The binder, a nanobody, covered a patch of β-strands, adjoining loops and one helix on the ribosomal RNA methyltransferase FtsJ domain-containing protein of a Clostridiales bacterium. All structures and effects described here were predicted by a model, and none was tested experimentally.

Target sequence: MTDIVALVKPQFEAGKGNVGKNGIVKDKKMHISILNKVYNYFIDNSLYINDITYSPITGGDGNIEYLIHVRKNKNINFEKNFNDKIKKTTYEAFDSLN

Starting nanobody: QVKLQESGGGLVQPGGSLRLSCASSVPVSSVKLIGWYRQAPGKQRELVAGIFSSGYPAYADSVKGRFTISRDDAKNTVFLQMNSLTTEDTAVYYCNALSKVGGKLLAYWGQGTQVTVSS

Predicted structure:
């Protein structure tokens, strides 16, 4: 069984024009968009997010980052409500770390 | 309110071992992620190792194969076994738990414990 833990760094996933002053991505909508792109990237490679959470520490520039557990088998509970789980994780991160 | 108490830090020679403990006021099996972060002088705090609520561990690349995180649900404690220590492992080690309190997933930090690896 293949298991991966990945650190998602929105500042490195955002397009050139979407990175704010000092390289910080502060837009919740942009974080949600990036996490959806990451989710679809893994799907395209037959890998599935089993769990996601925000990292309790920010990157060196103050960017909020996320930890994801990815595996070969689908997590039915995650897949059932993945949009809401991504949104909730993003909101929790911004509420906790600001 | 989640309270975390670290212990087990100290001075050790290169190649030595230490075991850190983090006692939690809440069930460690119920927290979203609980584990260890470290901050070396002049550096930013970084992940060392964590355990998801599922029990699956995550490790920083720099500690894989040398450090082992484990969880004792009966004692509400998380352990970090650190082997083959080098001077680059010198840091304050902090326990952190992401736990739901009042419907919100919040980060709680311990006070930190100093680990010093020196000849």
């Amino acid at each position: 069984m293949t298991d991966i833990v990945a650190l998602v760094k929105p500042q490195f996933e955002a397009g050139k024009g979407n990175v704010g002053k000092n390289g910080i991505v502060k837009d919740k909508k942009m974080h949600i968009s990036i996490l959806n792109k990451v989710y679809n990237y893994f799907i395209d490679n037959s890998l599935y997010i089993n769990d996601i959470t925000y990292s309790p520490i920010t990157g060196g520039d103050g960017n909020i980052e996320y930890l994801i557990h990815v595996r070969k088998n689908k997590n039915i509970n995650f897949e059932k409500n993945f949009n809401d789980k991504i949104k909730k994780t993003t909101y929790e991160a911004f509420d906790s770390l600001n | 309110q989640v309270k975390l108490q670290e212990s087990g830090g100290g001075l050790v020679q290169p190649g030595g071992s230490l075991r850190l403990s983090c006692a939690s006021s809440v069930p460690v099996s119920s927290v979203k992620l609980i584990g260890w972060y470290r901050q070396a002088p002049g550096k930013q705090r970084e992940l060392v190792a964590g355990i998801f609520s599922s029990g699956y561990p995550a490790y920083a690349d720099s500690v894989k194969g040398r450090f082992t995180i484990s969880r004792d649900d009966a004692k509400n404690t998380v352990f970090l076994q650190m082997n083959s220590l080098t001077t680059e492992d010198t840091a304050v080690y902090y326990c952190n738990a992401l736990s739901k309190v009042g419907g919100k997933l919040l980060a709680y930090w311990g006070q930190g414990t100093q680990v010093t690896v020196s000849s």

Numbering is sequential along each chain, not by an antibody scheme, and residues belong to the binder unless assigned to the target. Initially, CDR1 met target D51 and T53, CDR2 lay over target V5 and H69, and CDR3 ran past target Y54 toward the helix bearing K88 and E92. Framework residues Y37, R45 and W109 covered the target loop at P56 and I57. Each step edited the best design so far, called the reference.

## Step 1: Y56L

In CDR2, Y56 rested against target D3, V5 and H69. With leucine in its place, predicted binding was far weaker. No reliable complex emerged, which suggested that in this setting the smaller side chain could not replace the ring.

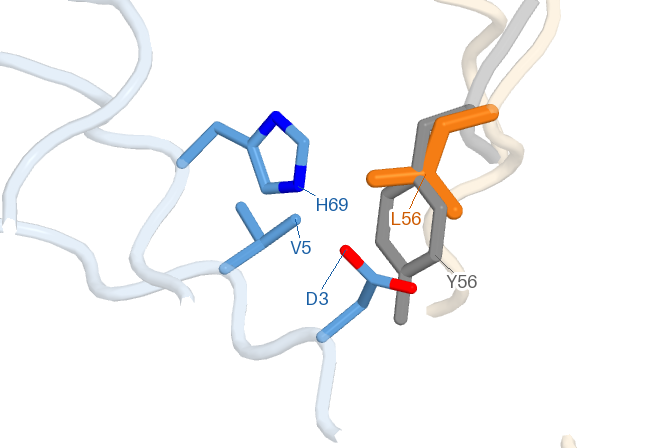
Y56L beside target D3, V5 and H69, with the old side chain gray, the new one orange and target residues blue. Here and below, any dashes link polar atoms that lie close in one sampled model; a bond that most other predictions lack is treated as absent in the text.

## Step 2: P57M/L98Q/A107F

L98 in CDR3 lay on target T53, Y54 and P56, while P57 grazed target V5 and A107 grazed target Y54 and P56. The modelled interface deteriorated sharply, and the binder could not be placed with confidence. A polar amide at a hydrophobic contact was a plausible cause, although either bulkier companion could have contributed.

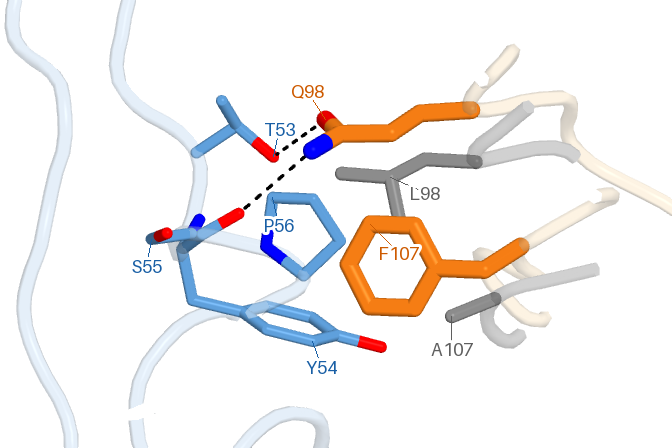
L98Q and A107F near target T53, Y54 and P56.

## Step 3: Y56W/L105G

Y56 touched target D3, V5 and H69. L105 in CDR3 leaned on target Y54 and E92 and made backbone hydrogen bonds to target Y54 and S96. The double edit underperformed in silico. W56 lost target V5, G105 kept no stable contact, and the salt bridge from K32 to target D51 disappeared. Glycine may have loosened CDR3, but its effect was not isolated.

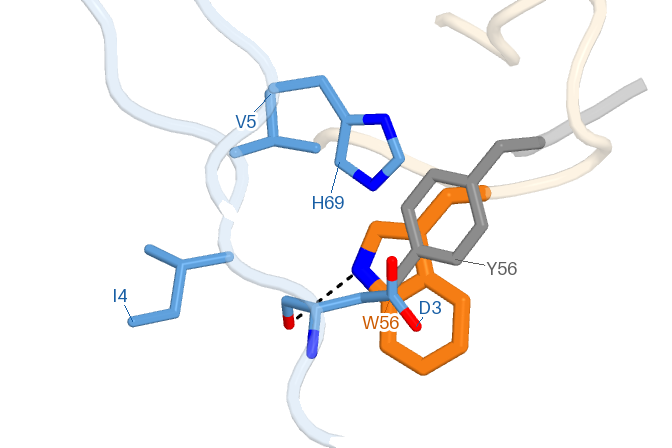
Y56W with target D3, V5 and H69.

## Step 4: F52Y/L106I

F52 in CDR2 sat against target V5, D51 and H69, whereas L106 in CDR3 only brushed target Y54 and S96. Computed binding went down steeply, leaving no dependable pose. The added hydroxyl was the likelier culprit, since burying one without a partner is costly.

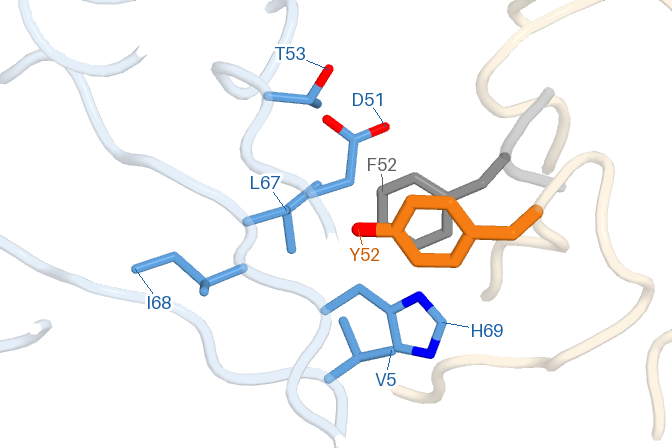
F52Y among target V5, D51, L67 and H69.

## Step 5: L33Y/L98S

Both leucines touched target T53, and L98 also reached target Y54 and P56. The variant was predicted to bind far worse and had no trustworthy placement. Tyrosine may have crowded CDR1, or serine may have left the target strand poorly covered.

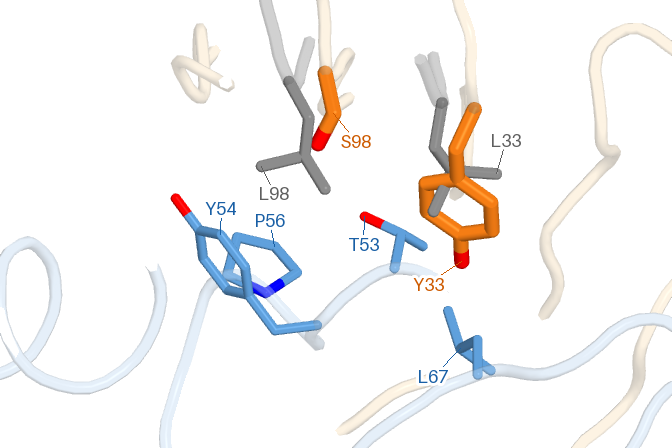
L33Y and L98S with target T53, Y54, P56 and L67.

## Step 6: A58F

The methyl group of A58 in CDR2 reached only target V5. With phenylalanine, the modelled interface improved, and this design became the reference. The ring kept target V5 and added target L67, probably covering hydrophobic surface that alanine was too short to reach.

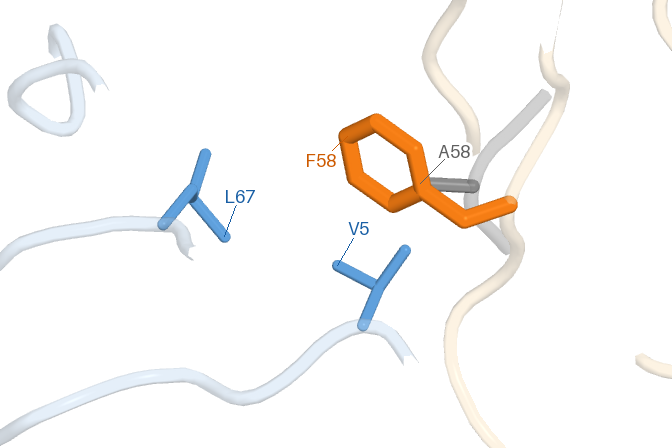
A58F next to target V5 and L67.

## Step 7: S54G/L98F

S54 in CDR2 skimmed target H69, and L98 covered target T53, Y54 and P56. Predicted binding was weaker after the edits. G54 made no lasting contact and F98 kept the leucine's partners, but Y56 left target V5 and L105 stopped packing against target Y54 and E92. The larger ring may have displaced its neighbours.

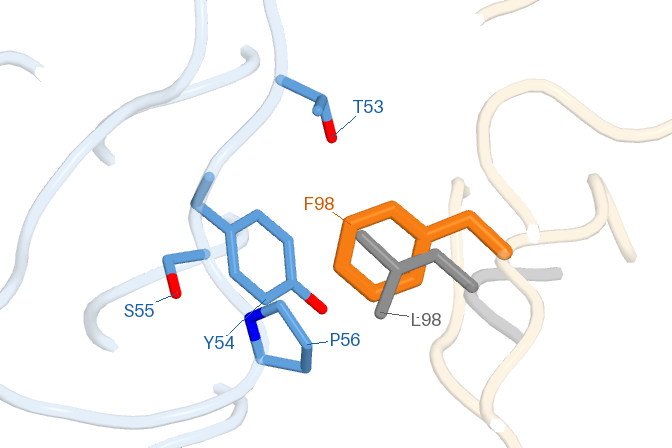
L98F beside target T53, Y54 and P56.

## Step 8: K32H/L33I

K32 in CDR1 formed a salt bridge with target D51 and a hydrogen bond to the backbone of target I52, and both edited residues touched target T53. The pair underperformed severely in silico, with no credible bound arrangement. Histidine, shorter and mostly neutral, probably could not replace lysine's charged tip, though L33I was not tested alone.

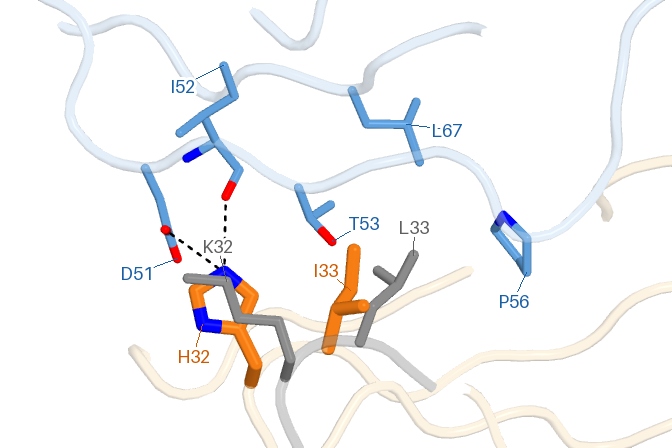
K32H and L33I near target D51, I52 and T53.

## Step 9: S53G/L98M/L105Q

S53 in CDR2 lay at the fringe of target D51, L98 covered target T53, Y54 and P56, and L105 engaged target Y54, E92 and S96. Computed binding was about unchanged, so the reference stayed. G53 had no regular partner, M98 kept target Y54 and P56, and the Q105 backbone bonded to target Y54 and E92. G103 gained a backbone bond to target K88. Flexible, nonpolar methionine seemed a tolerable substitute for leucine.

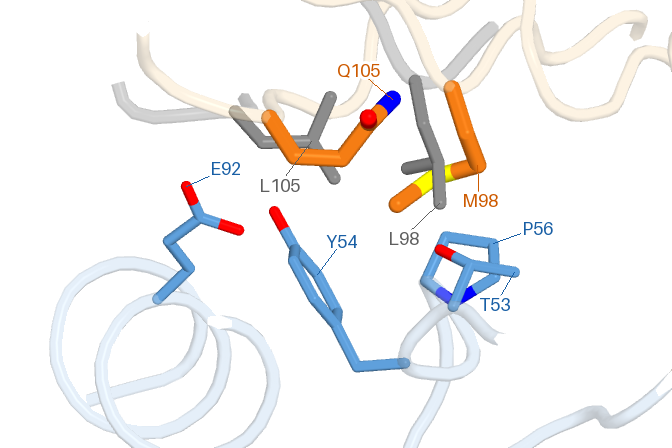
L105Q and L98M with target T53, Y54, P56 and E92.

## Step 10: L105A

This edit trimmed the side chain that rested on target Y54 and E92. Predicted binding held roughly level, and the edit was not kept. A105 lost that packing but made backbone bonds to both residues, while G103 bonded to target K88 and K104 formed a salt bridge with target D95. The backbone apparently mattered more than the side chain here, although the new contacts may have offset a loss.

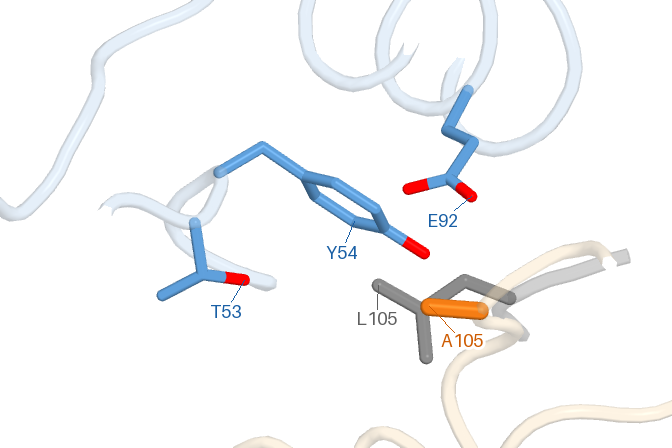
L105A beside target T53, Y54 and E92.

## Step 11: F52W/Y56I/K100R

F52 contacted target V5, D51, L67 and H69, Y56 met target D3, V5 and H69, and K100 in CDR3 sat near the like charge of target K88. The triple edit outperformed the reference in silico and replaced it.

W52 kept the old partners and added target I52, T53 and I68. I56 retained target D3 and H69, while L33 eased away from target T53. R100 remained near target K88 but formed a salt bridge with target E92. The broader ring and the new charge pair were both plausible contributors, and may have compensated for losing the ring at position 56.

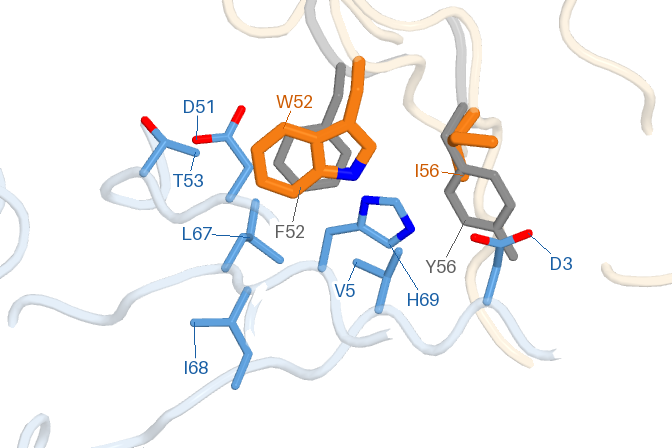
F52W and Y56I with target D3, V5, D51, T53, L67, I68 and H69.

## Step 12: L98Y

L98, still on target T53, Y54 and P56, was changed alone. Computed binding dropped by a wide margin. Y98 kept those partners and hydrogen-bonded to the backbone of target Y54. L105 and A107 also gained backbone bonds, though L105 lost its packing on target Y54. These contacts did not explain so large a drop, but, as with phenylalanine, a ring seemed to fit poorly.

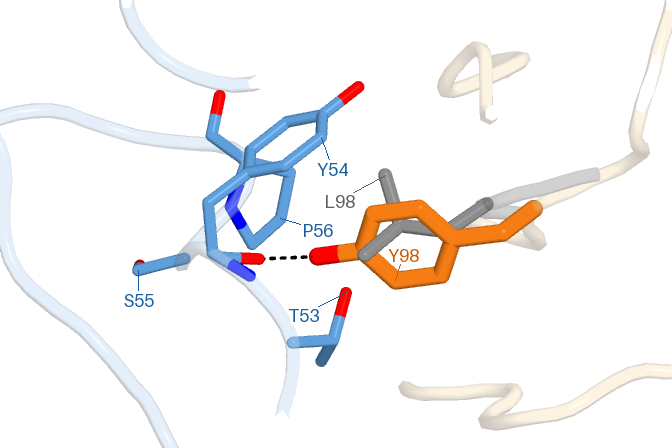
L98Y near target T53, Y54 and P56.

## Step 13: W52Y/K104I

W52 spanned the target strands bearing V5, D51 and H69, while K104 in CDR3 only grazed target E92. Predicted binding was much weaker. Y52 held just target V5 and H69, K32 lost its bond to target I52, and I104 stayed peripheral. Reduced coverage of the sheet was the likely cause, consistent with step 4.

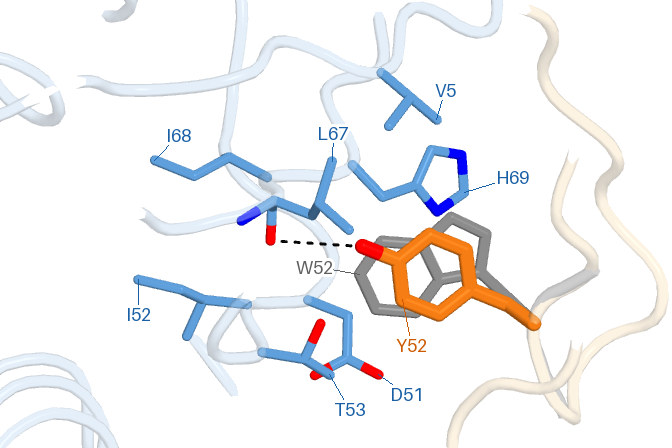
W52Y among target V5, D51, I52, T53, L67, I68 and H69.

## Step 14: R100V/K104H

R100 paired with target E92 close to target K88, and K104 lightly touched the same glutamate. The modelled interface deteriorated. V100 had no persistent contact and H104 remained marginal, although G103 and L105 gained backbone bonds to the target helix. Losing the salt bridge probably outweighed any relief of charge repulsion.

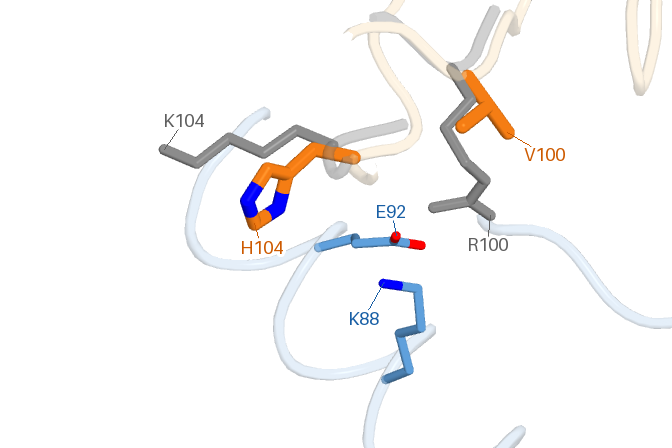
R100V and K104H with target K88 and E92.

## Step 15: L33I/N96S/L105P

L33 skirted target T53 and L67, N96 in CDR3 rested on target P56, and L105 lay against target Y54 and E92, its backbone bonded to the former. This combination was predicted to bind worse. I33 packed more closely and A107 gained contacts, but S96 nearly left target P56, K32 lost its bond to target I52, and P105 kept only target E92. Proline lacks an amide hydrogen, which could explain the lost bond to target Y54 and part of the decline.

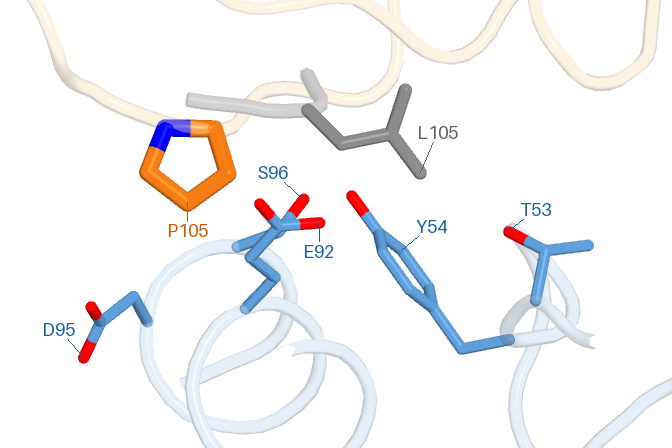
L105P near target Y54, E92 and S96.

## Step 16: G103N

G103 in CDR3 made only glancing contact with target K88 and E92. Asparagine left computed binding essentially the same and was not adopted. It merely brushed target E92, so the side chain probably faced mostly solvent.

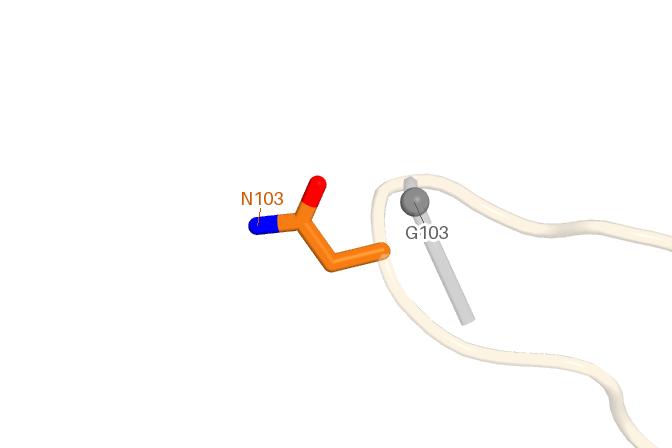
G103N, with no target residue close enough to be drawn.

## Step 17: S53G/L106P

S53 had no consistent contact, and L106 lay at the edge of target Y54 and S96. Predicted binding was stronger, and both edits entered the reference. Neither position gained contacts, but K104 now lay against target D95 and formed a salt bridge with it. Proline may have steadied CDR3 in a suitable shape, although glycine could also have eased the CDR2 turn.

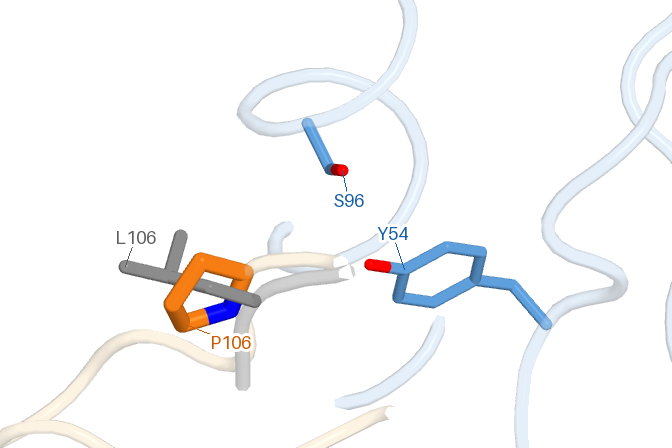
L106P beside target Y54 and S96.

## Step 18: K32N/G103Y/P106F

K32 engaged target D51, I52 and T53, whereas G103 skimmed target E92 and P106 skimmed target Y54 and S96. The modelled interface deteriorated greatly. N32 kept none of the lysine's contacts, both new rings stayed peripheral, and K104 separated from target D95. The loss of salt bridges in both CDR1 and CDR3 was the likely reason.

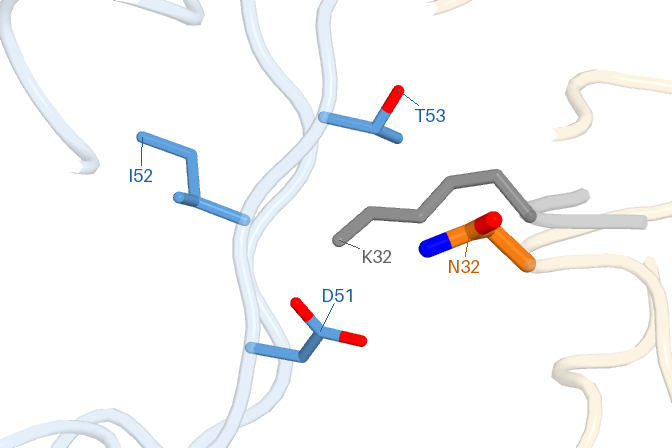
K32N with target D51, I52 and T53.

## Step 19: K32Y/R100Y/G103R

K32 and R100 formed salt bridges with target D51 and E92, respectively, and G103 grazed the latter. Computed binding went down. Y32 hydrogen-bonded to target D51 and I52, Y100 did so to target K88 and E92, and R103 added little. W52 lost target V5 and I68, and K104 lost its salt bridge. Neutral hydrogen bonds apparently did not make up for the charge pairs.

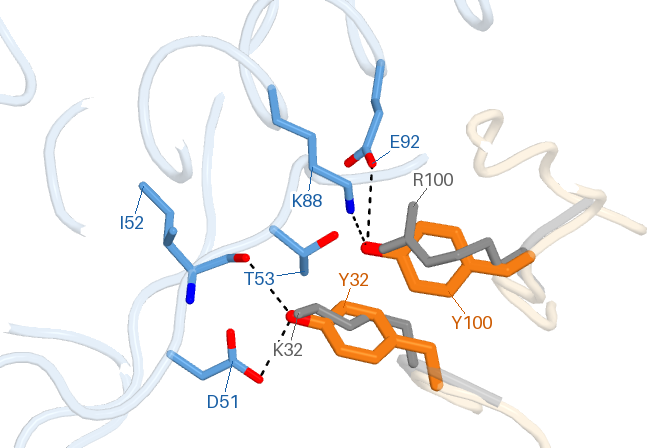
K32Y and R100Y with target D51, I52, T53, K88 and E92.

## The final design and the target's preferences

The best design came from step 17. It carried F52W/S53G/Y56I/A58F/K100R/L106P, had a confidently modelled interface, and was predicted to bind far better than the start.

Final nanobody: QVKLQESGGGLVQPGGSLRLSCASSVPVSSVKLIGWYRQAPGKQRELVAGIWGSGIPFYADSVKGRFTISRDDAKNTVFLQMNSLTTEDTAVYYCNALSRVGGKLPAYWGQGTQVTVSS

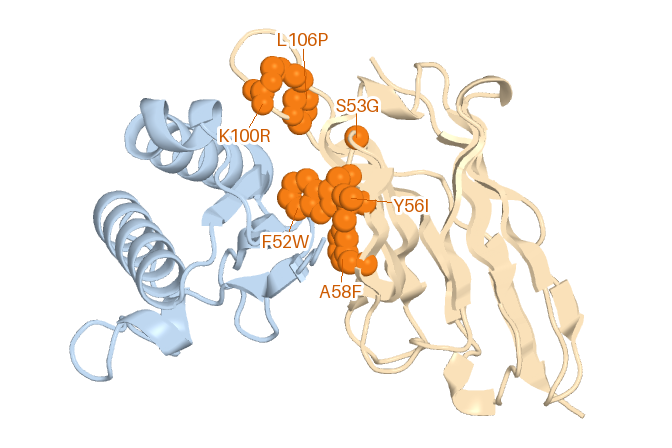
The final complex, with the target pale blue, the binder pale orange and side chains that differ from the start as orange spheres.

The predictions favored broad hydrophobic cover of the target sheet around V5, L67 and H69, supplied by W52 and F58 with I56 alongside. Of the retained edits, only A58F was shown to help alone. They also favored long, positive side chains facing the target's acids: K32 at target D51, R100 at target E92 and K104 at target D95. Y37, R45, N96 and W109 continued to cover the target loop at P56 and I57.

Near target Y54, the predictions favored a flexible, nonaromatic hydrophobe at position 98, either leucine or possibly methionine. Position 105 accepted leucine, alanine or glutamine, all of which kept the backbone bond to that tyrosine, and P106 with G53 seemed to help indirectly. They disfavored polar or aromatic residues at 98, tyrosine at 52, glycine or proline at 105, loss of charge at 32 or 100, and, in the starting design, leucine at 56. Most of these warnings rested on combined edits, with only Y56L and L98Y tested singly.